Side-chain changes in a nanobody against a PqqD family protein

A tyrosine on a loop of the target, a PqqD family protein from Arenicella, lay among helices bearing isoleucine, leucine and alanine side chains. This largely nonpolar patch, bordered by glutamines and acidic residues, was the site for a designed nanobody of 119 residues. Nothing here was measured: the structures and the effects of every change were all computed.

Target sequence: MDTSKRYQQAPDCLLEDMDGDLLLYNPATATTLQLNGPSAIIWQLLNEQHSVAEIIAALQEAYPDQAAQIETDVLQAVSDFVAQSVIEVVPPEAVTSG

Starting nanobody: QVKLEESGGGLVQAGRSLRLSCAASEHTDSGSIMGWFRQAPGKERESVAVILSTGSSTSYADSVKGRFTISRDNAKKTLYLQMNSLKPEDTAVYYCAAFYYDRSRFVSWGQGTQVTVSS

Predicted structure:
């Protein structure tokens, strides 16, 4: 995976807590995706102007005891979220230096 | 388990501002990622904003972008939500949340604070 790419949440997706289950709903596709704690955190951060590599680094700083697992989890979560159409790649021209 | 205590809720007129606070009740880390959720009557609890421990990365629900600002003071172990330009649809119980990077779905919730926005 090219970790220099940036992603953003697809429009109007909602992260909801339904009786202790974290559910991500995409109204455009009428799909529901159940997330665990790590994947819910990762999805919430994909609404930033940071690359996948920067998200990995930020999570490793925030959760140092999980650093090796975080890289694997982020790469897997991004792949799954793209496949489920809940995130979109940010076009290169939306990323500007400075 | 960390205990989270929200404060700052109340009744406010539309267009006004309100600032919520969330403090840990014990000297323990509340988690490295914190956020605010809200639950309006008859709806599920939904994410409002999230912030990493460094304060440099934030994320907001589309419905509050540009109006709400999440921040934290790690020395005081306190999370804040500045809510500007409040609308009646912002009426909800607001919950502080602390996230743990754990596959067993660890989110710690506060007791909630009521925010009511009158038109």

Residues are numbered sequentially along each chain, not by an antibody scheme. In the starting model, that tyrosine, target Y63, met binder S32 and I33 from CDR1 and F99 and Y101 from CDR3. CDR2 lay along target Q44, L45, A58 and E61, while the framework reached the strand around target D17. Each step changed the parent sequence, meaning the best nanobody so far.

Step 1 changed T to N at position 54 and Y to F at position 101, and predicted binding was greatly reduced. In the parent, T54 of CDR2 rested against target E61. Binder Y101 lay among target P38, Y63, Q66, I70 and D73, with a hydrogen bond to D73. Phenylalanine keeps the ring but lacks the hydroxyl, so loss of that bond was a plausible cause. However, the variant could not be placed reliably on the target, and N54 may have contributed.

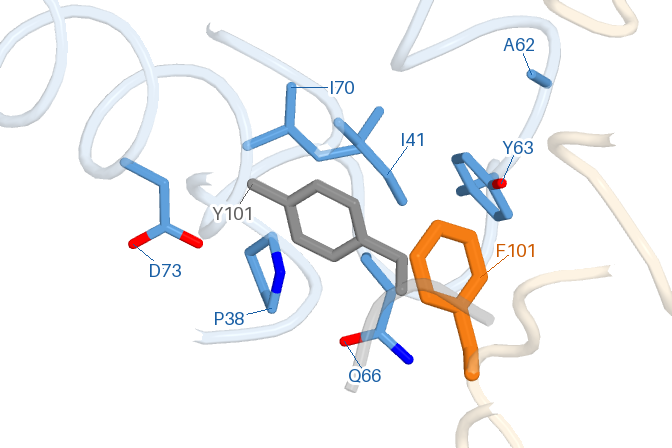
Y to F at position 101, overlaid on the parent's pose, with the old side chain gray, the new one orange and target residues, including Y63 and D73, blue. Here and below, any dashes link polar atoms that lie close in one sampled model; the text follows the consensus of the predictions, so the two can differ.

Step 2 combined S to V at position 32 with R to S at position 103, leaving predicted binding essentially unchanged. Valine kept the contact with target Y63 and exchanged A62 for I41. In CDR3, serine gave up the arginine's salt bridge to target D73, and several contacts shifted elsewhere. Either that bridge mattered little or new packing offset its loss. The parent sequence was kept.

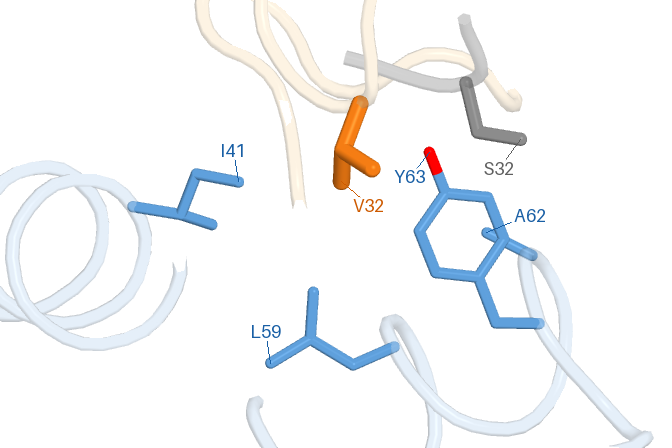
S to V at position 32, beside target I41, A62 and Y63.

In step 3, S to K at position 32 and Y to L at position 101 gave a design that ranked far lower. No dependable bound structure emerged. Lysine brought a long, charged side chain to where serine had touched target A62 and Y63, and leucine could not reproduce the tyrosine's hydrogen bond to target D73. Either could have been responsible.

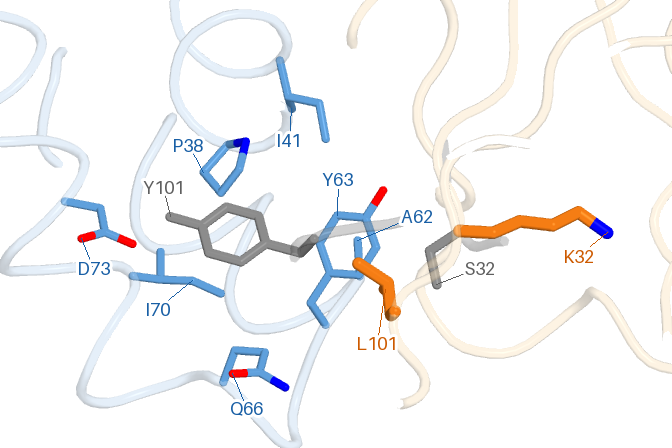
Y to L at position 101 and S to K at position 32, overlaid on the parent's pose near target A62, Y63 and D73.

Step 4 made two changes in CDR3, F to E at position 99 and Y to H at position 101. Predicted binding was sharply reduced, and the nanobody's placement became uncertain. Binder F99 had leaned on target I41, a nonpolar neighbor unlikely to suit a carboxylate, while histidine offered a smaller, more polar ring in place of Y101.

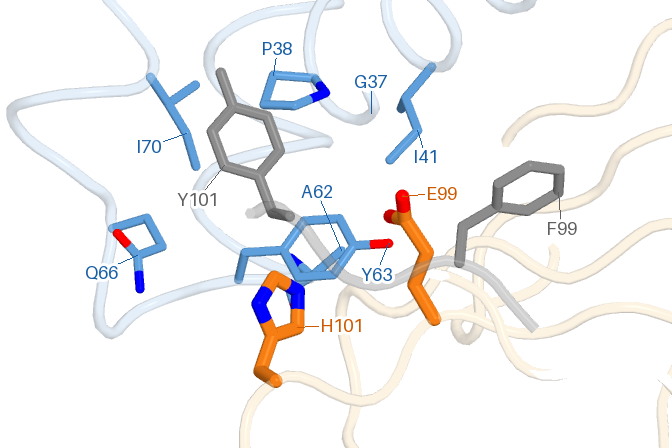
Y to H at position 101 and F to E at position 99, set on the parent's pose near target P38, I41 and Y63.

With Y to F at position 101 and R to F at position 103, step 5 ranked far below the parent. The model gave no trustworthy contacts, but phenylalanines could supply neither the hydrogen bond nor the salt bridge to target D73. Since R103 had been replaced without net cost in step 2, suspicion fell on the missing hydroxyl, although a bulky ring at 103 might also have hurt.

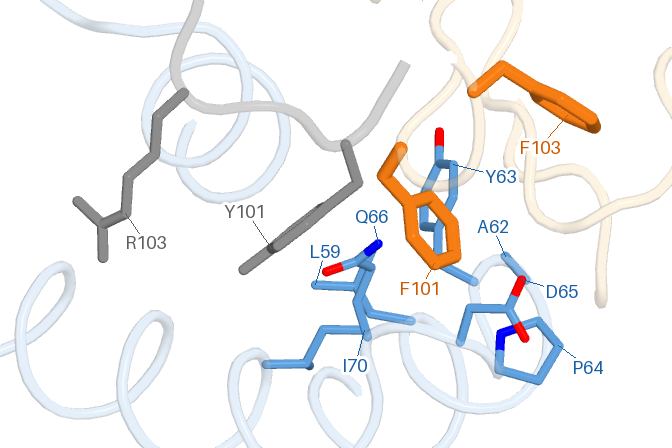
Y to F at position 101 and R to F at position 103, superimposed on the parent's pose near target Y63, Q66 and I70.

Step 6 changed F to W at position 99 and Y to M at position 101, with a large reduction in predicted binding. Tryptophan would have needed more room beside target I41, and methionine had neither a flat ring for target P38 and Y63 nor a hydrogen-bond donor for D73. With no reliable model of the complex, both explanations remained inferences.

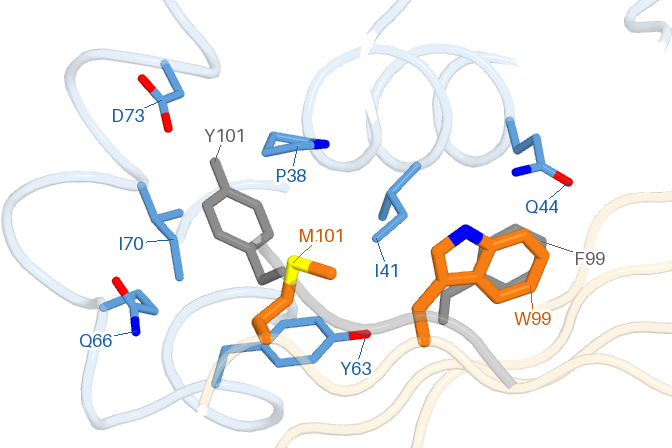
Y to M at position 101 and F to W at position 99, placed on the parent's pose near target I41, Y63 and D73.

F to V at position 99 and Y to N at position 101 made up step 7, which ranked much lower. Both side chains shrank, and no clear binding arrangement was found. Asparagine can donate a hydrogen bond, but it was probably too short to reach target D73 or cover the surface the tyrosine had occupied.

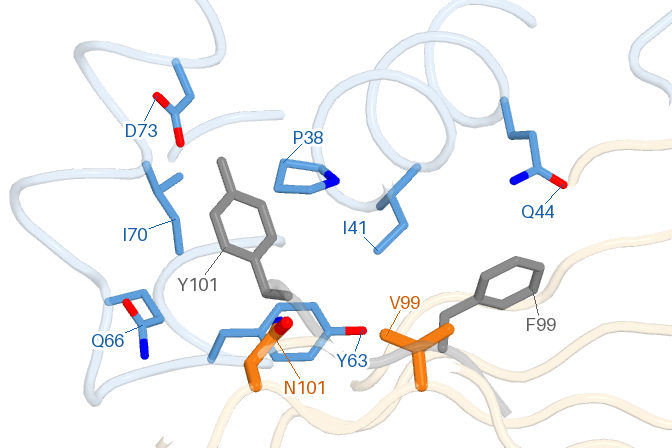
Y to N at position 101 and F to V at position 99, overlaid on the parent's pose near target I41, I70 and D73.

Step 8 changed only Y to H at position 101, and predicted binding was greatly reduced. This change alone was enough to leave the nanobody without a well-defined position. Histidine is aromatic and can form hydrogen bonds, so the result suggested that geometry mattered too: tyrosine could lie against target P38, Y63 and I70 while extending its hydroxyl to D73.

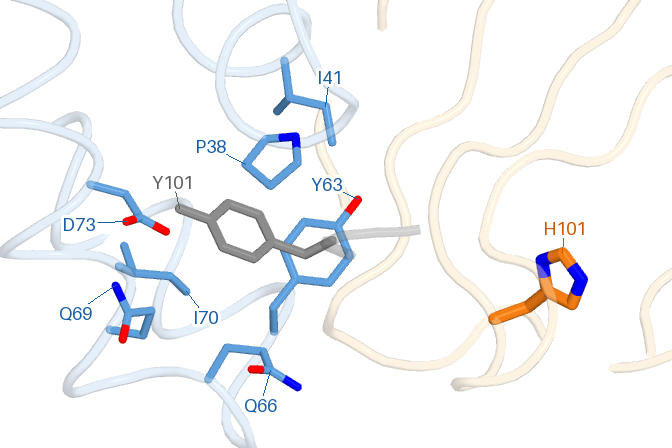
Y to H at position 101, set on the parent's pose among target P38, Y63, I70 and D73.

Step 9, I to P at position 33 with Y to F at position 100, ranked lower. Binder I33 had been nestled against target I41 and Y63, whereas Y100 had only grazed I41. Proline restricts the backbone and removes its amide hydrogen, so it may have distorted CDR1. The variant's contacts were too uncertain to confirm this.

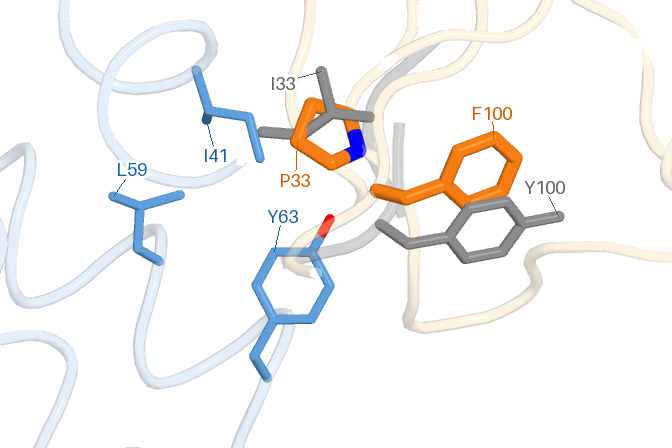
I to P at position 33 and Y to F at position 100, with target I41, L59 and Y63.

In step 10, S to F at position 32 and F to S at position 99 reduced predicted binding by a wide margin. Even with Y101 intact, no convincing complex formed in the model. A large ring may have crowded target A62 and Y63, or the small, polar serine may have left target I41 poorly covered.

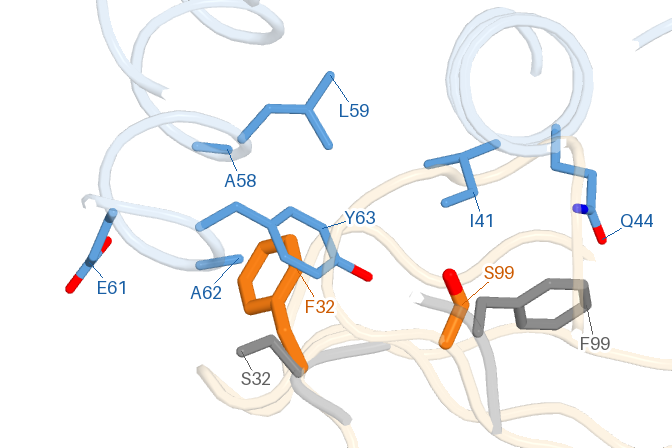
S to F at position 32 and F to S at position 99, superimposed on the parent's pose near target I41, A62 and Y63.

Step 11 changed S to P at position 32 and I to R at position 33, and the design ranked far lower. Its placement was again unreliable. Arginine would have brought a charge to where isoleucine had met target I41 and Y63, while the adjacent proline could have reshaped the loop.

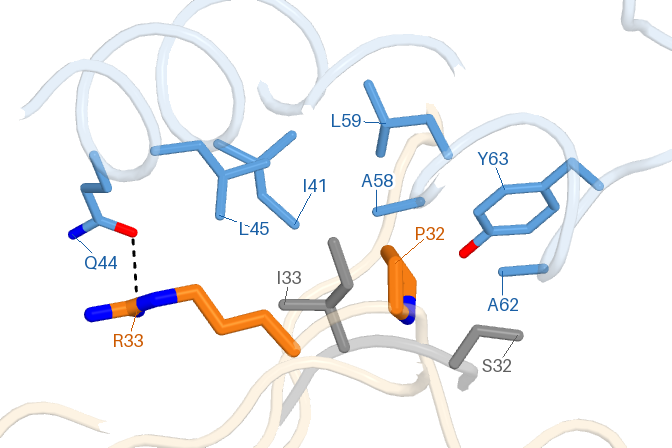
I to R at position 33 and S to P at position 32, near target I41, A62 and Y63.

After I to Y at position 33 and R to G at position 105 in step 12, predicted binding was about the same. The new tyrosine still touched target I41, added packing and a hydrogen bond with Q44, and bonded to Y63 through its backbone. Position 105 in CDR3 made no lasting target contact before or after, but binder R103 lost its salt bridge to target D73. Position 33 thus appeared to have room for a ring. The starting design remained the parent sequence.

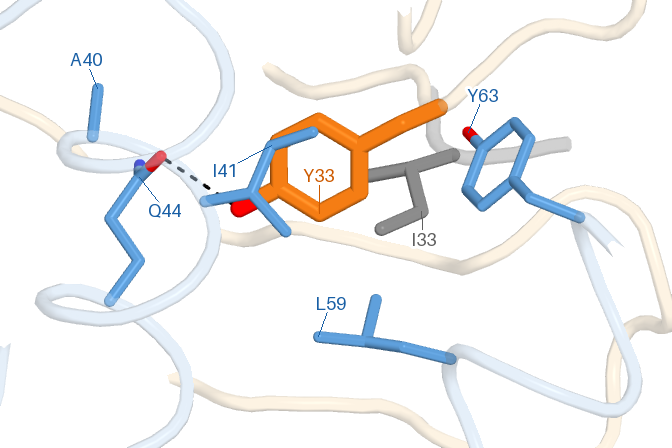
I to Y at position 33, beside target I41, Q44 and Y63.

Step 13 paired S to I at position 57 with F to L at position 99, and predicted binding was improved. In CDR2, S57 had only brushed target H50, whereas isoleucine settled against L45, H50, I55 and A58. Binder L99 kept the contact with target I41 but lost the backbone hydrogen bond to Y63, and binder Y101 now touched I41 as well. Covering more nonpolar surface from position 57 was an attractive explanation, though neither change was tested alone. Both entered the parent sequence.

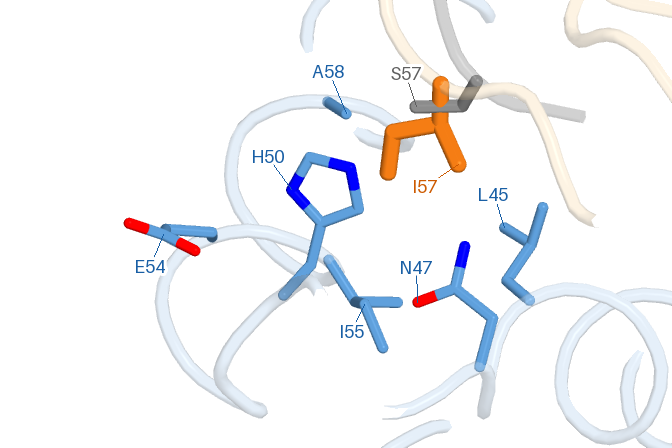
S to I at position 57, among target L45, H50, I55 and A58.

Step 14, S to P at position 53, ranked higher than this new parent. The CDR2 serine had scarcely reached target A62, and the proline ring rested against it. Proline suits an alanine's methyl group and may also have steadied the loop. Elsewhere, binder I33 lost a backbone hydrogen bond to target Y63, and binder Y101 lost contact with target Q66. The change was carried forward.

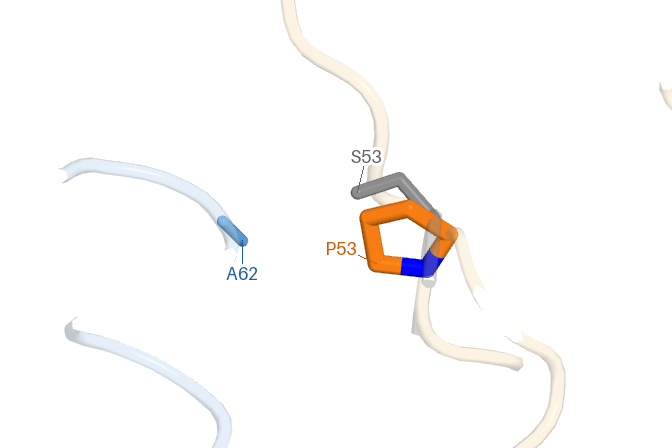
S to P at position 53, next to target A62.

In step 15, I to L at position 57 reduced predicted binding. Leucine touched the same target residues, L45, H50, I55 and A58, so the contacts did not explain the difference. Isoleucine branches closer to the backbone and perhaps fitted more snugly. The parent sequence kept I57.

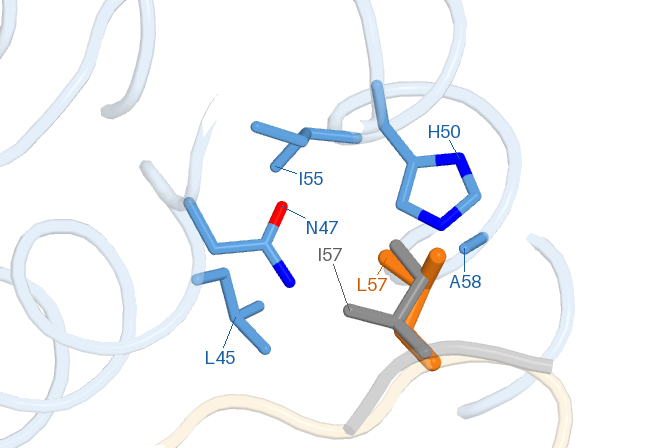
I to L at position 57, with target L45, H50, I55 and A58.

Step 16 changed D to S at position 29 and I to V at position 33, both in CDR1, and the design ranked higher. Neither residue at 29 held a steady contact with the target. Valine stayed on target I41 but no longer reached Y63, which binder P53 now touched. In the framework, E44 moved its packing from target E16 and M18 to L14 while lying near the like charge of E16, and binder R45 lost a backbone hydrogen bond to target D17. These mixed shifts offered no clear reason for the gain. Both changes joined the parent sequence.

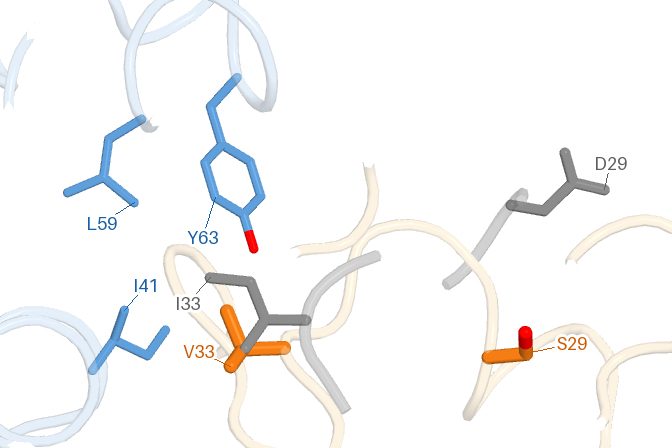
I to V at position 33 and D to S at position 29, with target I41, L59 and Y63.

Step 17 introduced V to T at position 50 and Y to R at position 101, and predicted binding was greatly reduced. In CDR2, threonine kept valine's contact with target Q44 and added a hydrogen bond. Arginine still touched target P38, Y63 and Q66, formed a hydrogen bond with Q66 and made a salt bridge with D73, but it lost the tyrosine's packing against I41, I70 and D73. The new polar bonds apparently could not make up for that close fit, although burying a hydroxyl at position 50 may also have carried a cost. Neither change was kept.

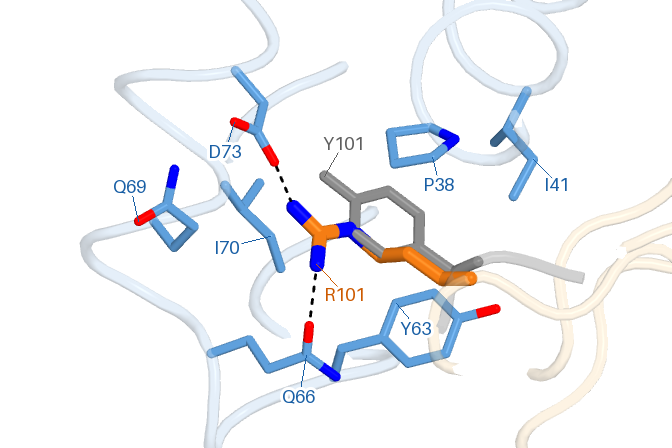
Y to R at position 101, among target I41, Y63, Q66, I70 and D73.

The best design was the one from step 16, which ranked far above the start. It carried D to S at position 29, I to V at position 33, S to P at position 53, S to I at position 57 and F to L at position 99.

Final nanobody: QVKLEESGGGLVQAGRSLRLSCAASEHTSSGSVMGWFRQAPGKERESVAVILPTGSITSYADSVKGRFTISRDNAKKTLYLQMNSLKPEDTAVYYCAALYYDRSRFVSWGQGTQVTVSS

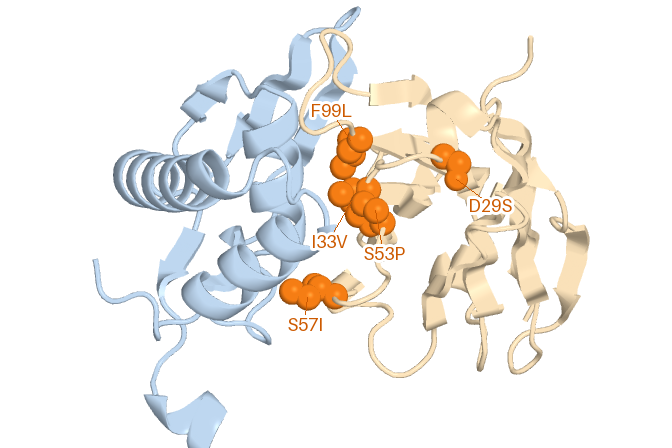
The final complex, with the target pale blue, the nanobody pale orange and the side chains that differ from the start as orange spheres.

For this target, the predictions favored a tyrosine at binder position 101, with its ring among target P38, I41, Y63 and I70 and its hydroxyl toward D73. Every design without it ranked far lower, although only histidine was tested alone. Nearby, they favored uncharged side chains at binder positions 33 and 99 to cover target I41, with valine and leucine in the best design. In CDR2 they favored proline at 53 against target A62, and isoleucine over leucine at 57 against target H50 and A58. The final model also showed hydrogen bonds from binder S47 and S59 to target Q44, and binder F106, V107 and W109 lying around target L22 and D17, but these positions were never varied.

The changes to avoid, besides replacing Y101, were a charge at 33 or 99, serine at 99, proline at 32 or 33, and a large side chain at 32, though each was seen only alongside another change. Overall, the predictions favored closely fitting nonpolar side chains around the tyrosine's hydrogen bond over additional polar contacts.